The most distinctive residue of this site is a phenylalanine that sits on a helix with its ring exposed to a partner. Around it lie two methionines, an isoleucine and a proline-rich loop, and beyond them charged strands. The target is a nuclear transport factor 2 (NTF2) family protein from Sphingomonadaceae, and the binder is an antibody Fv. Nothing was measured in a laboratory: the structures and the outcomes alike were computed by a structure prediction model.

Target sequence: MTDEQQISRLRDLYAETFDSRDSAAFAQLFADNGELVVPGGKAFAGHEKLARLVASMPENGSRHIPIDVEVVVEGTAARCRGPYRMEIGETVQTGIYDDTFVRTADGWRIARREIIPEG

Starting Fv: VH: QVQLVQSGGEVKKPGASVKVSCKASGYPFTEISSSWVRQAPGQGLEWMGWIRTSTGTPKYAQKVQGRVSMTIDTHTSTANMELRSLRSDDTAVYYCAKSIEVRDGRSGTKRRIVWGQGTTVTVSS VL: DVVMTQSPLSLPVTLGQPASISCRSSQSLLFLPFLDLLSWFQQRPGQSPRRLIYKASNRSSGVPDRFSGSGSGTDFTLKISRVEAEDVGVYYCMQTASLPSTFGGGTKVEIK

Backbone model:
Amino acid sequence: MTDEQQISRLRDLYAETFDSRDSAAFAQLFADNGELVVPGGKAFAGHEKLARLVASMPENGSRHIPIDVEVVVEGTAARCRGPYRMEIGETVQTGIYDDTFVRTADGWRIARREIIPEG
Amino acid sequence: QVQLVQSGGEVKKPGASVKVSCKASGYPFTEISSSWVRQAPGQGLEWMGWIRTSTGTPKYAQKVQGRVSMTIDTHTSTANMELRSLRSDDTAVYYCAKSIEVRDGRSGTKRRIVWGQGTTVTVSS
Amino acid sequence: DVVMTQSPLSLPVTLGQPASISCRSSQSLLFLPFLDLLSWFQQRPGQSPRRLIYKASNRSSGVPDRFSGSGSGTDFTLKISRVEAEDVGVYYCMQTASLPSTFGGGTKVEIK
Repeated sequence: MTDEQQISRLRDLYAETFDSRDSAAFAQLFADNGELVVPGGKAFAGHEKLARLVASMPENGSRHIPIDVEVVVEGTAARCRGPYRMEIGETVQTGIYDDTFVRTADGWRIARREIIPEG
Repeated sequence: QVQLVQSGGEVKKPGASVKVSCKASGYPFTEISSSWVRQAPGQGLEWMGWIRTSTGTPKYAQKVQGRVSMTIDTHTSTANMELRSLRSDDTAVYYCAKSIEVRDGRSGTKRRIVWGQGTTVTVSS
Repeated sequence: DVVMTQSPLSLPVTLGQPASISCRSSQSLLFLPFLDLLSWFQQRPGQSPRRLIYKASNRSSGVPDRFSGSGSGTDFTLKISRVEAEDVGVYYCMQTASLPSTFGGGTKVEIK
């Protein structure tokens, strides 16, 4: 698999593990110091906080709709900025995921995802 | 504009079943979900369940779980709800609501919730 | 299930005066701790409900600006800045943060 294909799988697994509330699998997609950044400058950094975030979210029917985005690979680093779309109960939430990735000894991992909501 | 028209009112005996349909028509739209809400006489609104259009997968309120089925037909833009083993406390007005997206050439895509007119189901003694 | 508690149950108001309706949830409605998954609905006498507010504070299309929503987490408020005759009806809050979705018990607004 190419680096771009591995990173696309990480993005798909983020959506799948988030939507299924698989908190342990979700956290493992991130680098050890990886972080998820939400509006207001709040960050969930590291596997323990990331797993607790997902474990704390109740079932509300959230489901990511797949959207292909371009990945740019630069050696052991990569980035991706593109739209997201989630169905949440009766409606949708959209915005931008602004991502960076790092290659580790165990493969590619999410270094940082920033959620930029637009609607 | 988009309108939802529900099937007509019904009188049923205890133990029977009822099926309520809800058809959308009008301006082109993309459907996100359909929900069912009922209102007993003089009472508030009670969520019964919803169905995600993209997967056809329903979720039901626990109070009606096991007695209700919700389906959608995307070819006809029709949602159906069947409630079985009717009891007198199922007497209510049954509403459908659809969450939709409508393309507006001036403003892009708009998200709306549209409600049907309601269907009165009376479970007689 | 998440319990939604509205107050008051009945709200007589004078035309042109403000009205305020409270909704409290038994647990936080925050999702990804930046989205409050609470909506407000209006049901005029003899009519189907309509949504006024979503995500706690966003007005739905076509809803007059005299309606506003505020609050976060567990405590939410719907305000009508100047009540008009057409505002008579029952108002409901509803959460979608946790399935099954649940409504509050309703607040009946009447002109006195």

The phenylalanine is Phe18. Binder residues carry the prefix H: or L: for heavy or light chain and are numbered sequentially along each chain; residues without a prefix belong to the target. In the starting model the light chain covered Phe18 and its greasy surroundings, while the heavy chain met the strands around Arg85 to Val92. Each round was compared with the parent, the best design so far, and a substitution was carried forward only when its round replaced the parent.

## Round 1: L:F31L

In CDR-L1, L:Phe31 lay against Phe18, Met57, Asn60, Ser62, Met86 and Ile88. The substitution replaced its ring with a shorter, branched chain.

It was predicted to be strongly deleterious, and the parent stayed. L:Leu31 kept only Met57. The likely reason is size: leucine is too small to cover the surface that the aromatic ring had covered.

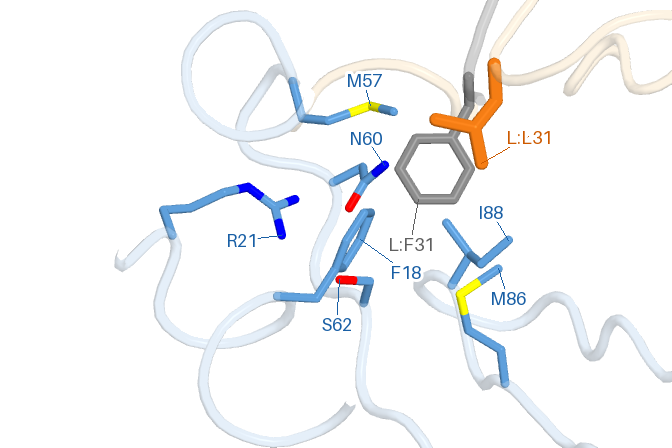
L:F31L, with the old side chain in gray, the new one in orange and target residues, among them Phe18, Met57, Met86 and Ile88, in blue. Each close-up shows one of several predicted models, with close polar atoms joined by dashes; the text goes by what most predictions agree on, which may be fewer bonds.

## Round 2: H:S33T, L:T96Y and L:L99A

H:Ser33 in CDR-H1 made slight contact with Glu90, and L:Thr96 in CDR-L3 did the same with Asn60. L:Leu99, also in CDR-L3, paired backbone to backbone with Glu59 and set its side chain against Asn60.

Predicted binding was far weaker, so the parent was kept. H:Thr33 still made only slight contact, now with Gly89 and Glu90, and L:Tyr96 lay against Thr91. L:Ala99 kept the backbone pairing but lost Asn60, as expected of so short a side chain. Which substitution did the harm cannot be told.

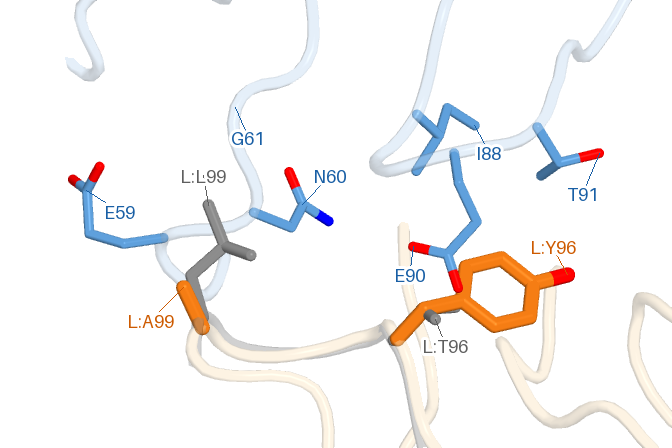
L:T96Y and L:L99A, with Glu59, Asn60 and Thr91 among the target residues.

## Round 3: L:T96S, L:S98F and L:L99M

All three positions are in CDR-L3. L:Thr96 touched Asn60 lightly, L:Ser98 was in loose contact with Pro58, Glu59 and Asn60, and L:Leu99 held Glu59 by its backbone and Asn60 by its side chain.

The set was predicted to be deleterious, though less severely than the previous two rounds, and was not carried forward. L:Phe98 and the neighboring L:Ala97 now rested on Pro58, while L:Met99 had no steady contact and L:Ser96 only slight ones. Perhaps the bulky ring displaced the loop at the expense of position 99.

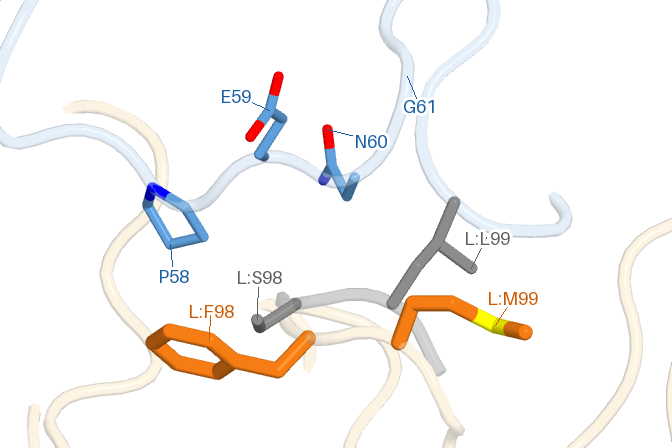
L:S98F and L:L99M, near Pro58, Glu59 and Asn60.

## Round 4: H:W50H

H:Trp50 in CDR-H2 lay over Gly89. Histidine is smaller and more polar, but still aromatic.

The substitution was predicted to be neutral, and the parent did not change. H:His50 covered Gly89 as well. Glycine has no side chain to grip, so the extra bulk of tryptophan may have counted for little.

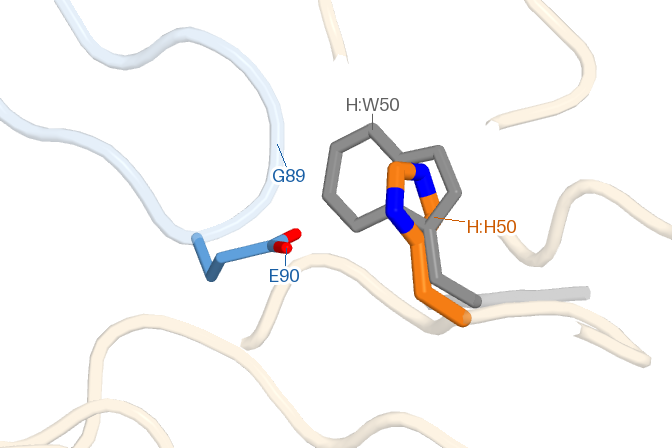
H:W50H, facing Gly89 and Glu90.

## Round 5: H:W50T

The same tryptophan, again resting on Gly89, was replaced by a small, non-aromatic residue.

Predicted binding was again about the same, and the parent remained. H:Thr50 had no steady contact with the target, which suggests that the contact with Gly89 contributed little.

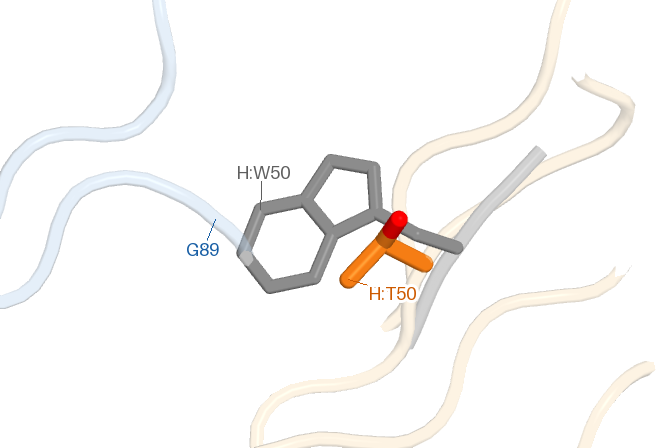
H:W50T, beside Gly89.

## Round 6: H:E101D, L:L32P and L:S98P

H:Glu101 in CDR-H3 formed a salt bridge with Arg85. L:Leu32 in CDR-L1 lay against Phe18, and L:Ser98 lightly touched Pro58, Glu59 and Asn60.

Together these were predicted to be strongly deleterious, and the parent stood. H:Asp101 preserved the salt bridge. L:Pro32 left Phe18 for Met57 and Pro58, L:Pro98 made only slight contact, and the heavy chain lost contacts with Val92, Gly89 and Gly61. Proline stiffens a backbone, so the two prolines are the likelier suspects, though neither was tested alone.

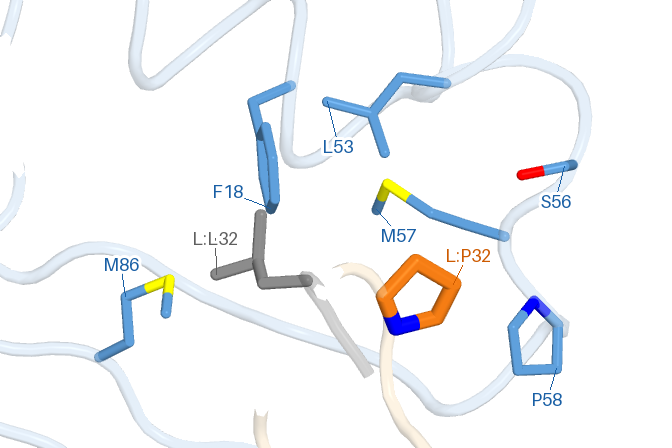
L:L32P, with Phe18, Met57 and Pro58 among the target residues.

## Round 7: H:S33V

H:Ser33 had only slight contact with Glu90. Valine exchanged its hydroxyl for a larger, nonpolar side chain.

This substitution was predicted to be beneficial, and the design carrying it became the parent. H:Val33 lay against both Gly89 and Glu90. Elsewhere, H:Ile32 gained Glu87 and L:Leu99 gained Glu59, while H:Ser54 lost a hydrogen bond to Glu87 and H:Arg111 lost those to Thr94 and the Gly119 backbone. The gain probably reflects the added nonpolar surface at position 33.

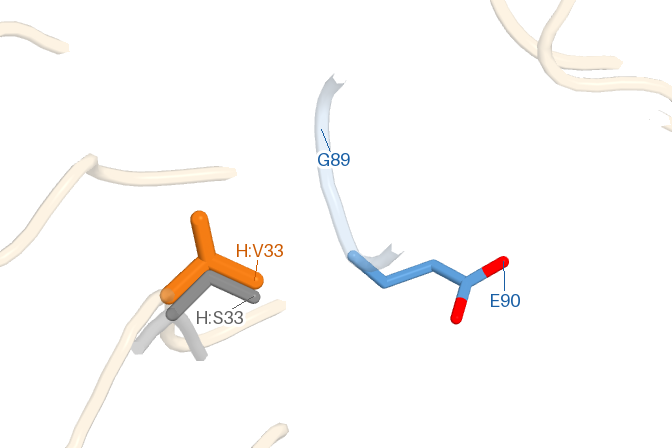
H:S33V, against Gly89 and Glu90.

## Round 8: H:S54A

In the new parent, H:Ser54 in CDR-H2 had only slight contact with Arg63. Alanine removed its hydroxyl.

The effect was predicted to be neutral, with no change of parent. H:Ala54 touched Arg63 just as lightly, so the hydroxyl was probably doing little there.

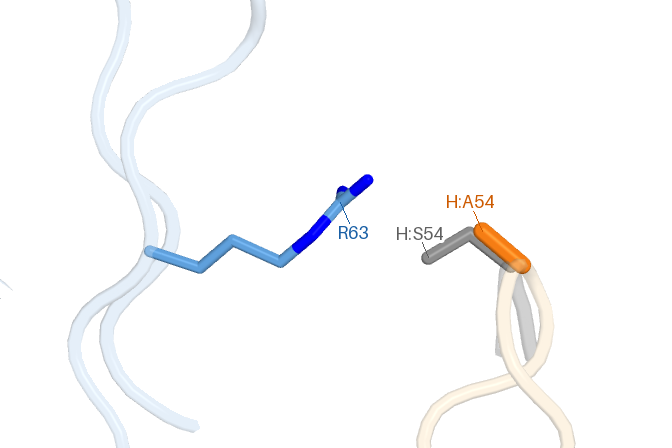
H:S54A, near Arg63.

## Round 9: H:V33W, L:S98H and L:L99Y

H:Val33 covered Gly89 and Glu90. L:Ser98 rested on Pro58, and L:Leu99 lay against Glu59 and Asn60 while pairing with the Glu59 backbone.

Predicted binding fell sharply, and the parent was retained. H:Trp33 hydrogen-bonded to the Glu90 backbone and lay against that residue, but H:Ser99 lost its own contacts with Glu90. L:His98 stayed on Pro58; L:Tyr99 lost the backbone pairing and only grazed Asn60. The larger side chains may have been too bulky for their places, but the round does not separate them.

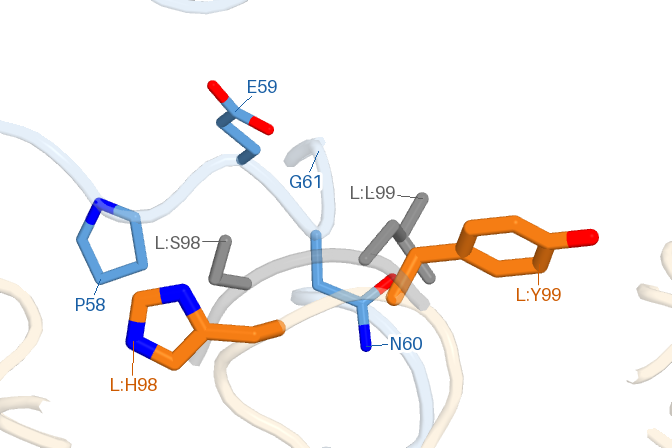
L:S98H and L:L99Y, near Pro58, Glu59 and Asn60.

## Round 10: L:S39G

L:Ser39, in CDR-L1, was in slight contact with Glu90. Glycine took away its side chain.

The model predicted a neutral effect, and the parent stayed in place. L:Gly39 had no steady contact, and so little had been there before that little could be lost.

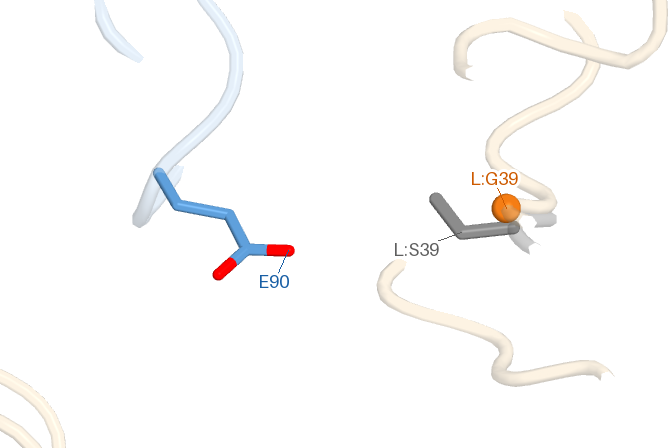
L:S39G, near Glu90.

## Round 11: H:E101Q, H:R111Q and L:F34S

H:Glu101 was bound to Arg85 by a salt bridge. H:Arg111, uncomfortably near the same arginine, lay against Val92 and hydrogen-bonded to its backbone. L:Phe34 in CDR-L1 covered Val38, Pro39, Ile115 and Pro117.

The combination was predicted to be strongly deleterious and was dropped. H:Gln101 kept a hydrogen bond to Arg85 without the charge, H:Gln111 bonded to the backbones of Glu90 and Val92, and L:Ser34 retained only Pro39. Lost charge pairing and lost aromatic surface are both plausible causes.

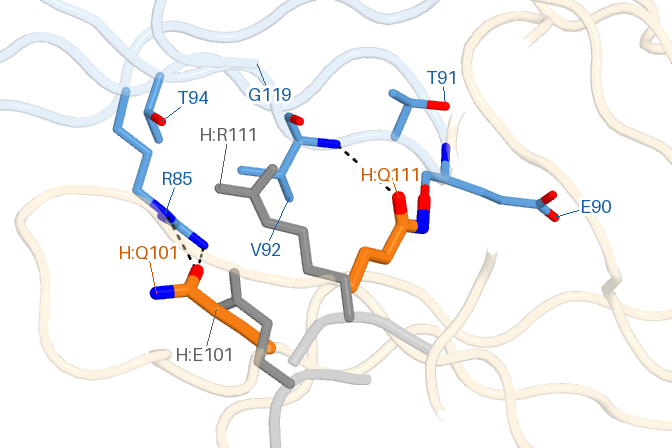
H:R111Q and H:E101Q, with Arg85, Glu90 and Val92 among the target residues.

## Round 12: H:I113L, L:P33E and L:A97V

H:Ile113 in CDR-H3 rested on Glu90, L:Pro33 in CDR-L1 on Phe44. L:Ala97 made slight contact with Pro58, Glu59 and Asn60.

Predicted binding was stronger, and all three substitutions passed into the new parent. L:Glu33 formed a salt bridge with Lys42 and lay against Val38 and Phe44. L:Val97 gained a backbone hydrogen bond to Asn60, and H:Leu113 stayed on Glu90. An acid facing a lysine is the most obvious new attraction, but no substitution was isolated.

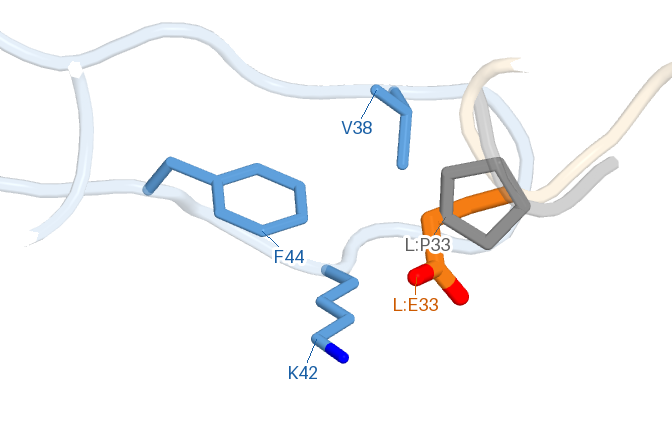
L:P33E, with Val38, Lys42 and Phe44.

## Round 13: L:T96L

L:Thr96 lightly touched Asn60, Ile88, Glu90 and Thr91. Leucine made this position larger and fully nonpolar.

A neutral effect was predicted, leaving the parent as it was. L:Leu96 settled against Glu90, but L:Val97 lost its hydrogen bond to Asn60 and L:Leu99 its contact with the Glu59 side chain. Gains and losses may have cancelled.

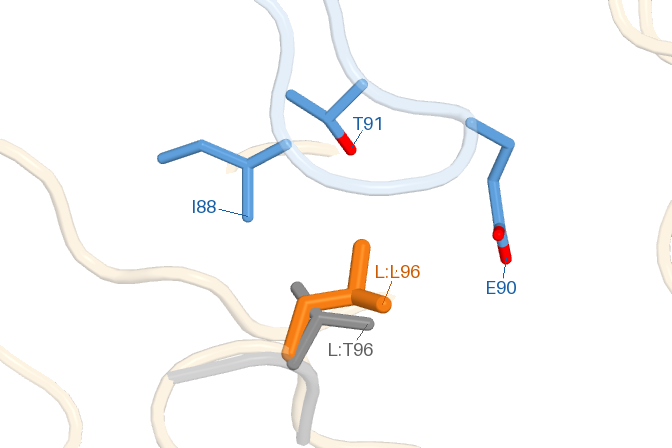
L:T96L, near Ile88, Glu90 and Thr91.

## Round 14: H:V33I

H:Val33, carried forward from round 7, covered Gly89 and Glu90. Isoleucine added one carbon.

Predicted binding did not change appreciably, and valine stayed. H:Ile33 met the same two residues, so the extra carbon probably found nothing new to cover.

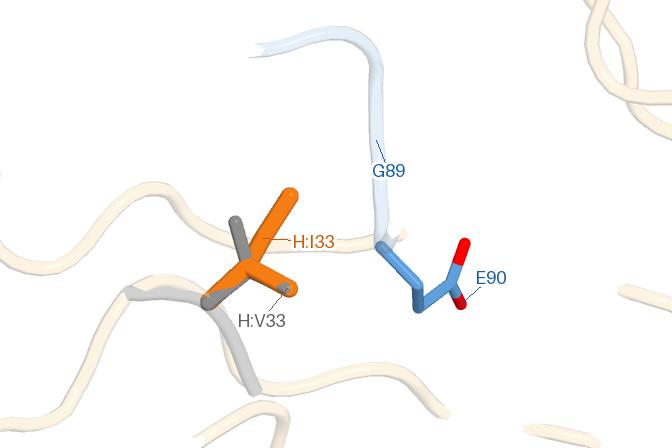
H:V33I, against Gly89 and Glu90.

## Round 15: L:L37V, L:M94L and L:L99P

L:Leu37 lay against Ile88, and L:Met94 lightly touched Glu90. L:Leu99 held Glu59 through its backbone and covered Glu59 and Asn60.

The set was predicted to be strongly deleterious, and the parent was kept. L:Val37 shifted to Thr91, and L:Leu94 behaved like methionine. L:Pro99 still covered Glu59 and Asn60, but the backbone pairing was gone. Proline has no backbone N–H, which may explain that loss, though the round as a whole cannot be pinned on it.

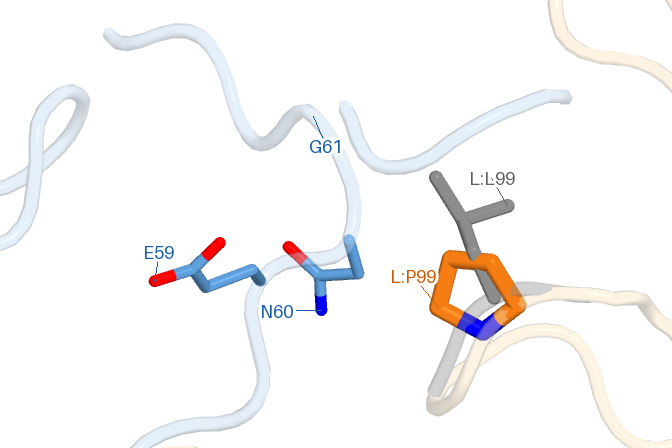
L:L99P, near Glu59, Asn60 and Gly61.

## Round 16: H:E101L, L:F31H and L:L99I

H:Glu101 still formed its salt bridge with Arg85. L:Phe31 now covered Phe18, Met57, Pro58, Asn60, Met86 and Ile88, and L:Leu99 kept its contacts with Glu59 and Asn60.

Much weaker binding was predicted, and the parent stood. H:Leu101 lay against Arg85 and Val92 but could not pair with the charge. L:His31 hydrogen-bonded to Asn60 and kept Phe18 and Ile88, losing both methionines and Pro58. L:Ile99 preserved the backbone pairing. The lost charge and the smaller, more polar ring are both likely contributors.

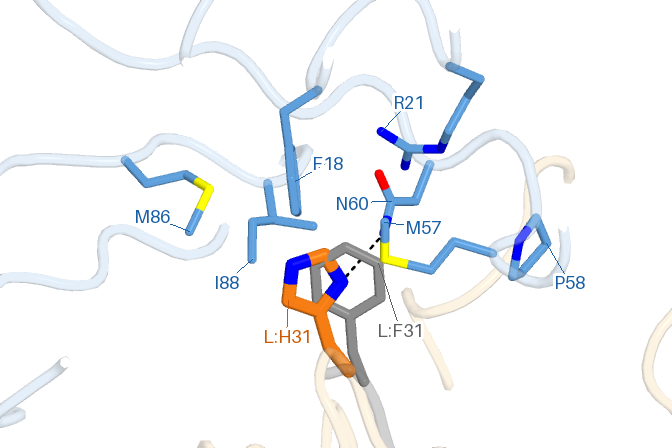
L:F31H, with Phe18, Met57, Met86 and Ile88 among the target residues.

## The final design

The best design was the parent left by round 12. It carried H:S33V, H:I113L, L:P33E and L:A97V, and its predicted binding was far stronger than that of the starting Fv.

Final Fv: VH: QVQLVQSGGEVKKPGASVKVSCKASGYPFTEIVSSWVRQAPGQGLEWMGWIRTSTGTPKYAQKVQGRVSMTIDTHTSTANMELRSLRSDDTAVYYCAKSIEVRDGRSGTKRRLVWGQGTTVTVSS VL: DVVMTQSPLSLPVTLGQPASISCRSSQSLLFLEFLDLLSWFQQRPGQSPRRLIYKASNRSSGVPDRFSGSGSGTDFTLKISRVEAEDVGVYYCMQTVSLPSTFGGGTKVEIK

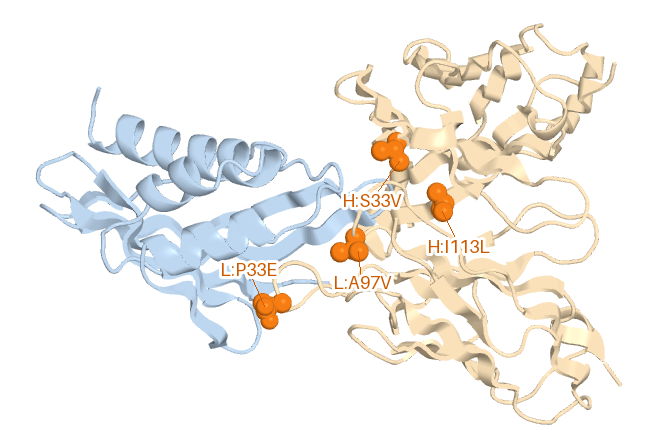
The whole final complex, with the target in pale blue, the binder in pale orange and the side chains that differ from the start as orange spheres.

## What this target wants from a binder

The predictions favored a large aromatic residue at L:31, over Phe18, Met57, Met86 and Ile88. Leucine alone was costly there, and histidine appeared in a failing set. L:Phe34 seemed to play a similar part over Pro39, Ile115 and Pro117, though it was tested only in company.

At H:33 they favored a medium-sized nonpolar side chain against Gly89 and Glu90: valine improved on serine, and isoleucine matched valine. Threonine and tryptophan occurred only in losing combinations.

Charge should oppose charge. An acid at H:101 suits Arg85, and glutamate at L:33 suits Lys42, although neither effect was isolated. Aspartate also kept the bond to Arg85, in a round that failed overall.

L:Leu99 is best left alone. Alanine, methionine, tyrosine, proline and isoleucine all appeared in losing sets, even when the pairing with Glu59 survived, so the backbone bond alone does not explain its value. Prolines at L:32, L:98 and L:99 are also best avoided, with the same caution about shared blame.

H:50, H:54, L:39 and L:96 tolerated the single substitutions tried, and offer room for changes made for other reasons.